Interviewer: What surface of the target does the binder cover?

Designer: A patch of strands, loops and neighbouring helices on bacterial ferrous iron transport protein A. The binder is a nanobody. All structures and binding changes here are computed predictions, not measurements.

Interviewer: The target sequence is: MKTLDSLKVGETTKVVSVHGEHTALRRRLLDMGLTPDTEVSITRMAPLGDPIELSLRGYSLTIRKSDASLVEVL

The starting nanobody is: DVQLVESGGGLVQPGGSLRLSCAASGFIFSDYLMSWFRQAPGKEREFIGAILSSGGSAYYADSEKGRFTISRDNSKNTLYLQMNSLRPEDTAVYYCAARPPGSLRRSNRYSYWGQGTLVTVSS

Structure prediction before any mutation:
């Protein structure tokens, strides 16, 4: 299983699903646009790999590496 | 043939600790998301938490208070639940379950379930 936190800067993928059933975190990730079939690119990473800056749907988004680990990708 | 077999249940005093195991066979364990559920008498089955295959990251139901820790050992095809500070309300049958990778299934349904192990916390 491949997750969003495993990607490097410059990589582009698509969201397969968001894990975290029964958690508010999953709802928040989906509300931020990390929904199935959404194309996502890693645009920037802080020196320790956390947080991660993403580009999706024409906008930028910053998330924690731990949150990205719930997002399954191609 | 797929099997999930829970063990480690038993009688424990309030405030005690217990470690449950779930031995898996018949599928590629390291590819699956694994979860713990419990069902107390007269209640619906309740999700405790899950652990992803990719890095051992776990997540827990919002209702869980940080007393439980899920881990896995892919080399032994075994899932664990460490339960601390046990209370009488933790008395339940505990089940492990497996969900396949890459699923877009709407239900997030689990493909395989264990038979359960009974935990009794007696005051």
């Amino acid at each position: 299983m491949k997750t969003l936190d495993s990607l490097k800067v410059g990589e582009t993928t698509k969201v397969v699903s968001v894990h975290g059933e029964h958690t508010a975190l999953r709802r928040r990730l989906l509300d931020m646009g990390l929904t199935p079939d959404t194309e996502v690119s890693i645009t920037r990473m802080a020196p320790l790999g956390d947080p991660i800056e993403l580009s999706l749907r024409g906008y930028s988004l910053t998330i924690r590496k731990s949150d990205a680990s719930l997002v399954e990708v191609l | 043939d797929v099997q999930l077999v829970e063990s480690g249940g038993g009688l424990v005093q309030p405030g005690g600790s217990l470690r449950l195991s779930c031995a898996a066979s018949g599928f590629i364990f390291s590819d699956y998301l694994m979860s713990w559920f419990r069902q107390a008498p007269g209640k619906e089955r309740e999700f405790i938490g899950a652990i992803l295959s990719s890095g051992g990251s776990a997540y827990y139901a919002d209702s869980e208070k940080g007393r439980f820790t899920i881990s896995r050992d892919n080399s032994k095809n075994t899932l664990y639940l460490q339960m601390n500070s046990l209370r009488p309300e933790d008395t339940a049958v505990y089940y492990c379950a497996a969900r396949p990778p890459g699923s877009l299934r709407r239900s997030n349904r689990y493909s395989y379930w264990g038979q359960g192990t009974l935990v009794t916390v007696s005051s």

Numbering runs sequentially along each chain, with no antibody scheme. What does p.Tyr59Glu + p.Leu104Ile do?

Designer: These residues sit in the nanobody's binding loops CDR2 and CDR3. The start has no reliable placement on the target, so their contacts are unknown. The design is predicted to bind worse. Its placement is also uncertain, leaving the loss unexplained, and the start remains the current lead.

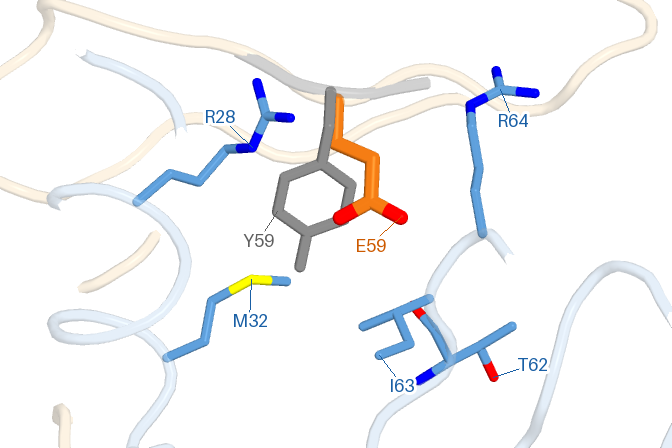
p.Tyr59Glu, with the old binder overlaid on the new pose, shows the old side chain in gray, the new in orange, and target Arg28, Met32, Thr62, Ile63 and Arg64 in blue. These views use one predicted model apiece and draw its polar contacts as dashes; the text goes by what most predictions agree on, which may be fewer bonds.

Interviewer: What about p.Ser53Val + p.Ser54Ile?

Designer: Two CDR2 serines with no known partners become branched and hydrophobic. This comes out behind the start in the prediction, and no dependable pose emerges to show why.

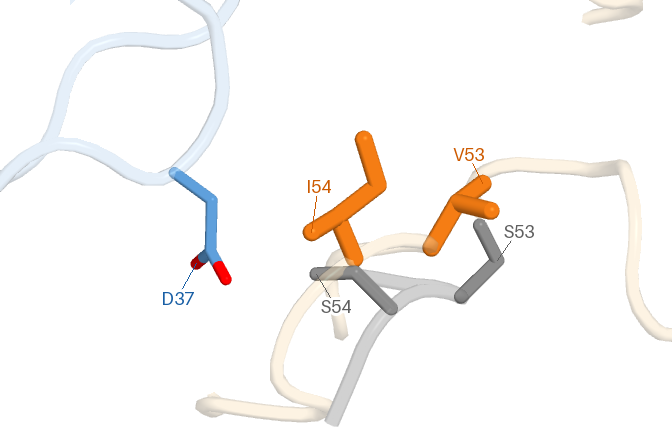
p.Ser53Val + p.Ser54Ile near target Asp37, with the old binder overlaid on the new pose.

Interviewer: And p.Asp31Thr + p.Ser54Gly?

Designer: That removes a charge from CDR1 and a side chain from CDR2, neither with known contacts. Predicted binding is worse than for the start. The placement stays unresolved, so contacts offer no explanation.

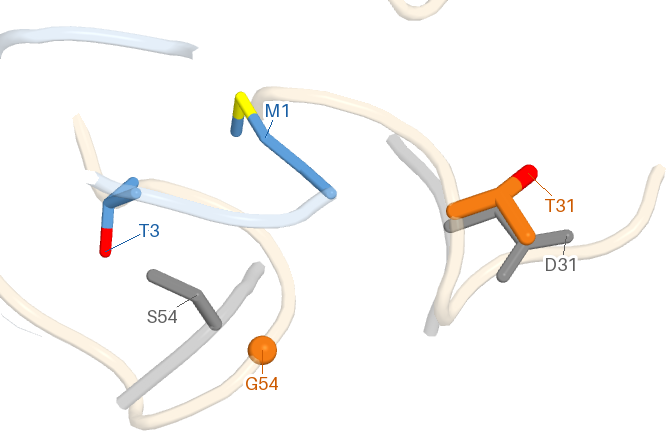
p.Asp31Thr + p.Ser54Gly with target Met1 and Thr3.

Interviewer: How does p.Ser57Arg + p.Arg105Pro fare?

Designer: CDR2 gains an arginine while CDR3 trades one for proline, and the old contacts are again unknown. The design is predicted to bind better and becomes the current lead. It now has a credible pose. Arg57 lies against target Ser66, Ser69 and Leu70, hydrogen bonding to Ser69 and the Ser66 backbone, while Pro105 grazes target Val16 and Ser17. Arginine's reach and hydrogen bond donors plausibly anchor the loop to that helix, though either mutation could contribute.

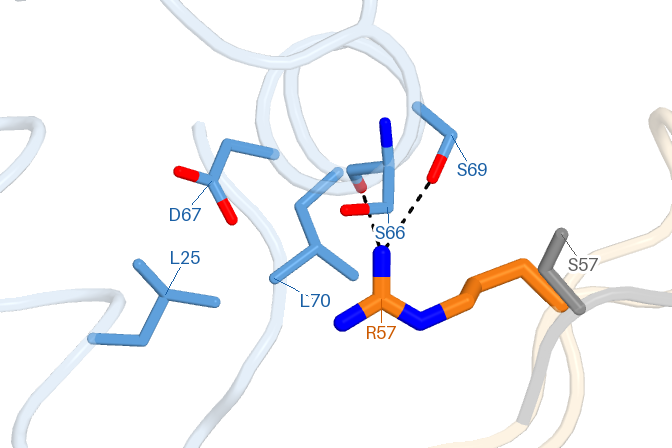
p.Ser57Arg beside target Ser66, Ser69 and Leu70.

Interviewer: On that background, what about p.Leu33Ile + p.Pro100Asp?

Designer: Leu33 in CDR1 rests against target His19, and Pro100 in CDR3 has no lasting contact. The pair comes out behind in the prediction and loses the defined pose. Removing proline may loosen CDR3, but the two effects cannot be separated.

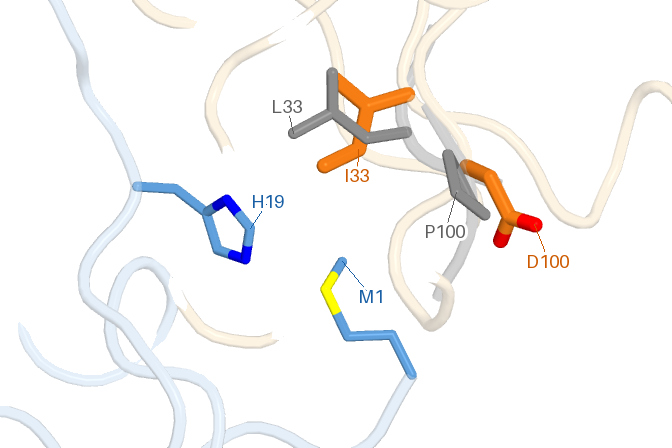
p.Leu33Ile + p.Pro100Asp with target Met1 and His19.

Interviewer: What happens with p.Leu52Asn + p.Ser53Trp?

Designer: In CDR2, Leu52 nestles among target Met1, His19 and Leu70, while Ser53 just brushes that methionine. This design is predicted to bind far worse, with no trustworthy placement. Polar asparagine probably suits that largely hydrophobic patch poorly, and tryptophan may crowd its edge.

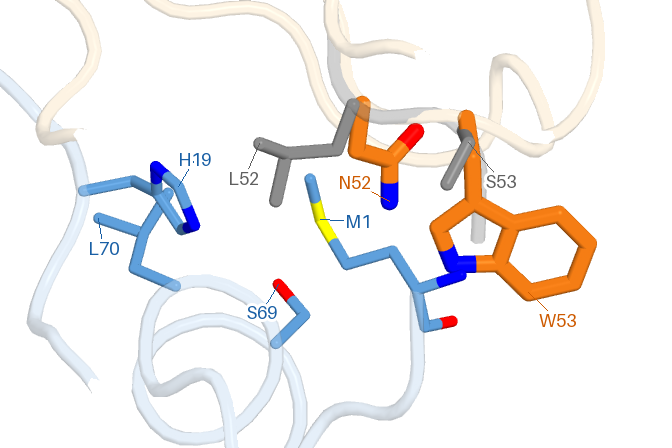
p.Leu52Asn + p.Ser53Trp overlaid on the earlier pose, near target Met1, His19 and Leu70.

Interviewer: And p.Arg57Asp + p.Arg109Thr?

Designer: Arg57 holds the target helix at Ser66, Ser69 and Leu70, whereas Arg109 in CDR3 has no regular partner. The prediction puts this far behind the current lead, and its pose is uncertain. Aspartate is short and cannot donate arginine's hydrogen bonds, a likely cause, although the second mutation may matter too.

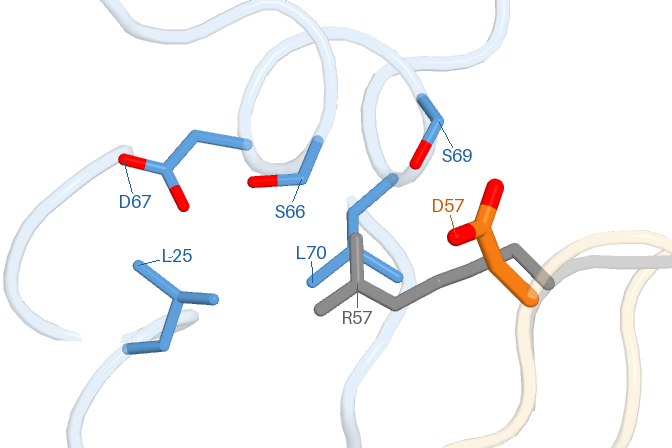
p.Arg57Asp overlaid on the earlier pose, beside target Ser66, Asp67, Ser69 and Leu70.

Interviewer: What comes of p.Leu33Ile + p.Leu104Arg?

Designer: Leu33 touches target His19, and Leu104 makes no persistent contact. The design is predicted to bind far better, so both mutations join the current lead. Ile33 now leans on target Met1, while Arg104 only skims target Ser17. Nearby, the binder's Ser103 backbone gains a hydrogen bond to Ser17, and its Pro105 settles against target Glu21 and Arg26. Perhaps replacing an unused hydrophobic side chain with a water-friendly one helps CDR3 seat itself. Since p.Leu33Ile also appears in a losing pair, its company evidently matters.

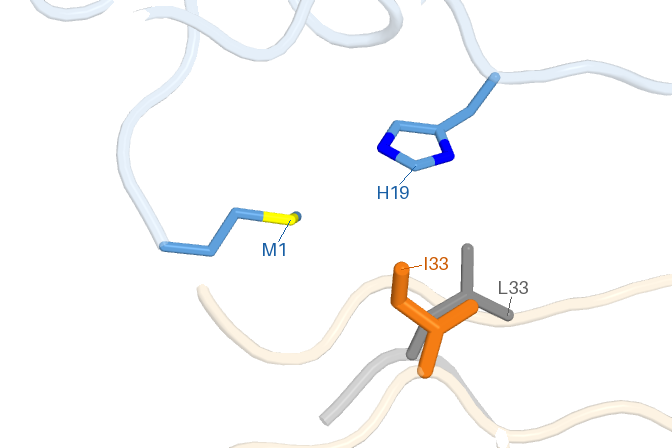
p.Leu33Ile with target Met1 and His19.

Interviewer: How about p.Tyr59Phe + p.Tyr110Met?

Designer: Tyr59 lies across target His19, Gly20, Glu21 and Leu70, hydrogen bonding to Glu21 and the Gly20 backbone. Tyr110 in CDR3 bonds to the same glutamate. Predicted binding is far worse, and no clear pose survives. Both hydroxyl groups are gone, which probably leaves target Glu21 short of partners.

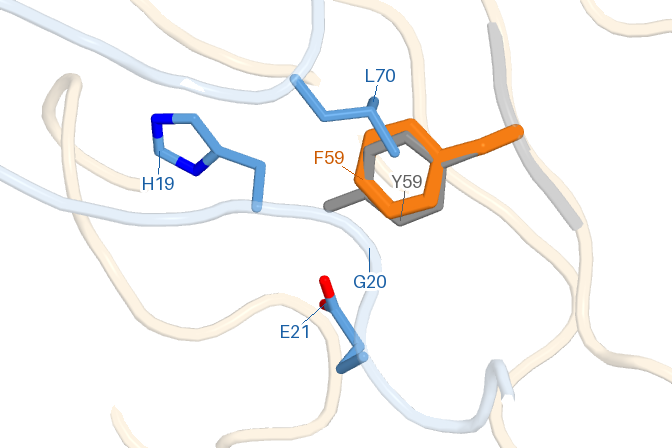
p.Tyr59Phe overlaid on the earlier pose, with target His19, Gly20, Glu21 and Leu70.

Interviewer: And p.Tyr59His + p.Pro101Met?

Designer: Tyr59 has those same contacts, and Pro101 in CDR3 presses against target Met1. This comes out far behind in the prediction, without a reliable placement. Histidine can hydrogen bond but may lack tyrosine's reach, and losing proline could also unsettle CDR3.

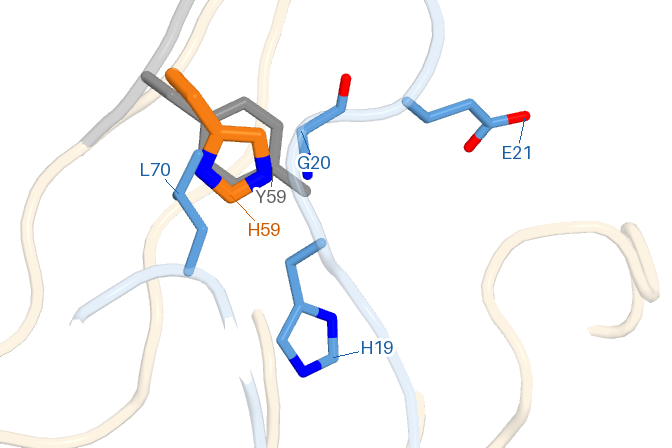
p.Tyr59His with target His19, Gly20, Glu21 and Leu70.

Interviewer: What does p.Pro105Asn + p.Tyr110His do?

Designer: Pro105 sits against target Glu21 and Arg26, and Tyr110 hydrogen bonds to that glutamate. Predicted binding is about unchanged, so the current lead stays. Neither new residue keeps a steady contact, and the binder's Tyr59 loses its bond to target Gly20. The binder's Ser103 backbone switches from target Ser17 to Glu72, which may compensate. The lost contacts seem dispensable in this setting.

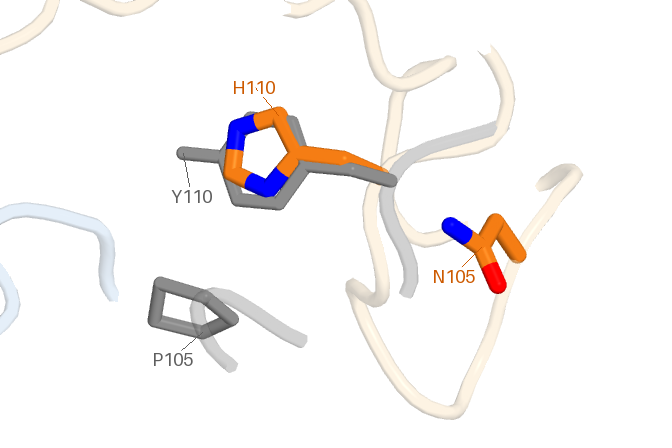
p.Pro105Asn + p.Tyr110His, with the old binder overlaid on the new pose and no target residue close enough to draw.

Interviewer: What about p.Leu52Asn + p.Tyr110Arg?

Designer: Leu52 here touches target Met1 and His19, while Tyr110 bonds to target Glu21. The design is predicted to bind far worse and cannot be placed with confidence. Both designs with Asn52 fall sharply, suggesting lost hydrophobic packing, though neither tests it alone.

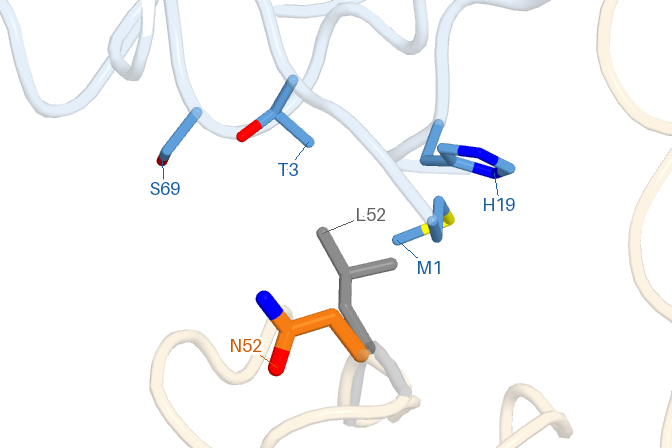
p.Leu52Asn overlaid on the earlier pose, near target Met1 and His19.

Interviewer: And p.Ile33His + p.Leu52Tyr?

Designer: Both old residues contact target Met1, and Leu52 also meets target His19. In the prediction this lands far behind the current lead, with its placement in doubt. Rigid, more polar rings may fit around the methionine less well than compact aliphatic side chains.

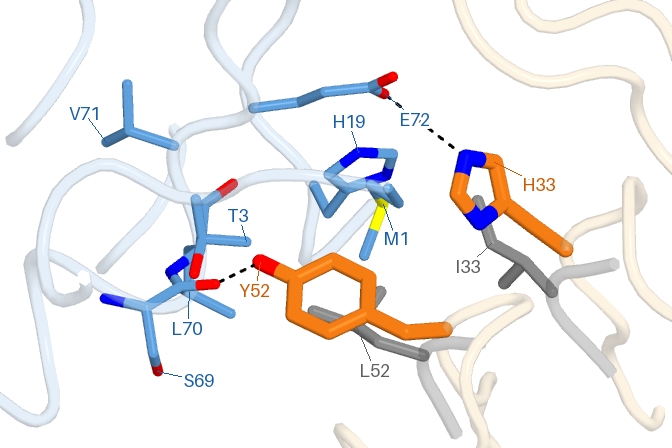
p.Ile33His + p.Leu52Tyr with target Met1, His19 and Leu70.

Interviewer: How does p.Ser54Gly + p.Arg57Ser turn out?

Designer: Ser54 hydrogen bonds to the backbone of target Met1. Arg57 bonds to target Ser69 and the Ser66 backbone, and touches Leu70. The design is predicted to bind worse. Ser57 keeps only the bond to target Ser69, and Gly54 has no stable contact. In CDR3, Ser103 and Pro105 also lose their hold on target Ser17, Glu21 and Arg26, so trimming CDR2 may shift the whole nanobody.

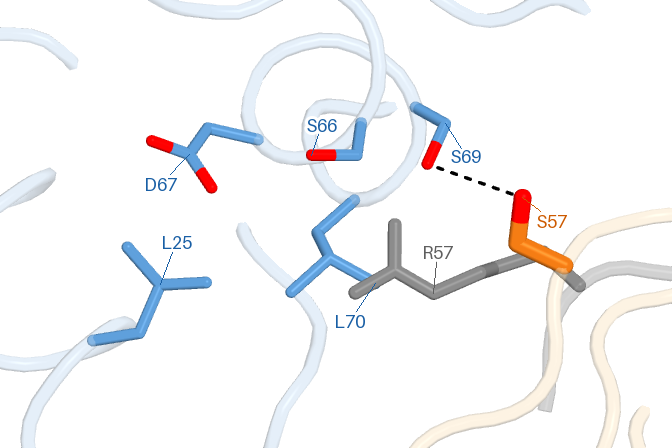
p.Arg57Ser beside target Ser66, Ser69 and Leu70.

Interviewer: What about p.Asp31Thr + p.Arg106Tyr?

Designer: Neither Asp31 in CDR1 nor Arg106 in CDR3 consistently touches the target. The design comes out ahead in the prediction and becomes the current lead. Thr31 still has no steady partner, and Tyr106 only brushes target Arg26, so contacts explain little. Removing a positive charge near that arginine might ease repulsion, but neither mutation is tested alone.

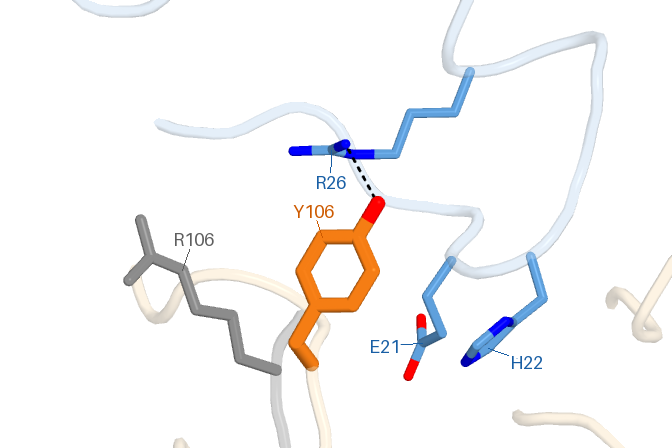
p.Arg106Tyr with target Glu21, His22 and Arg26.

Interviewer: And p.Ser35Ile + p.Tyr59Phe?

Designer: Ser35 in CDR1 lightly touches target Glu21, while Tyr59 spans the target loop, bonding to Gly20 and Glu21. Predicted binding is far worse, with no convincing pose. This second loss with Phe59 points to the tyrosine hydroxyl, although isoleucine could also crowd the glutamate.

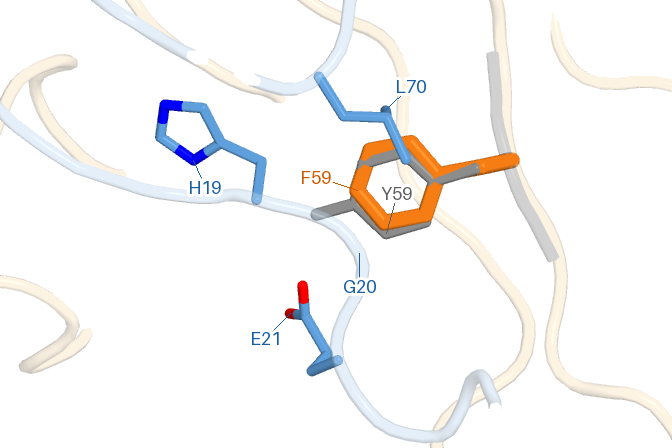
p.Tyr59Phe overlaid on the earlier pose, beside target His19, Gly20, Glu21 and Leu70.

Interviewer: What happens with p.Leu52Glu + p.Pro101Gln?

Designer: Leu52 lies against target Met1, His19 and Leu70, and Pro101 shares that methionine. The design comes out far behind in the prediction and adopts a different pose. Glu52 merely grazes target Arg27, and Gln101 finds no lasting partner. Charged and polar replacements probably undo the hydrophobic cluster around target Met1.

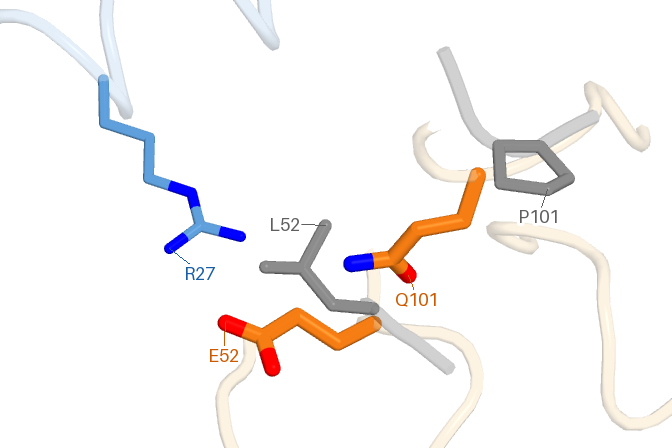
p.Leu52Glu + p.Pro101Gln near target Arg27, with the old binder overlaid on the new pose.

Interviewer: Which design is best overall?

Designer: The one carrying p.Asp31Thr + p.Leu33Ile + p.Ser57Arg + p.Leu104Arg + p.Arg105Pro + p.Arg106Tyr. It is predicted to bind far better than the start, with a confidently modelled interface. Its sequence is: DVQLVESGGGLVQPGGSLRLSCAASGFIFSTYIMSWFRQAPGKEREFIGAILSSGGRAYYADSEKGRFTISRDNSKNTLYLQMNSLRPEDTAVYYCAARPPGSRPYSNRYSYWGQGTLVTVSS

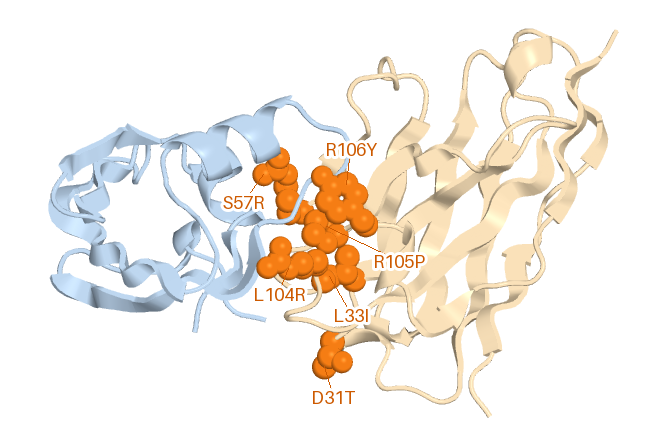
The whole final complex, with the target pale blue, the binder pale orange and side chains that differ from the start as orange spheres.

Interviewer: So what does this target want from a binder?

Designer: The predictions favor compact hydrophobic side chains around target Met1, supplied by the binder's Ile33, Leu52 and Pro101. At binder position 57 they favor a long hydrogen bond donor, arginine, reaching target Ser66 and Ser69. At 59 they favor tyrosine, whose ring covers the target loop and whose hydroxyl can bond to Glu21.

That glutamate also forms a salt bridge with the binder's Arg99. The framework's Phe47 and Asp62 extend the interface along target Glu21 to Ala24, though none of these three binder residues is varied. The CDR3 backbone adds hydrogen bonds to target Ser17 and Glu72, while binder positions 105 and 110 tolerate at least asparagine and histidine together.

The predictions argue against polar, charged or bulky aromatic replacements at binder position 52, short side chains at 57, and phenylalanine or histidine at 59. Because every design changes two residues at once, each of these preferences remains an inference.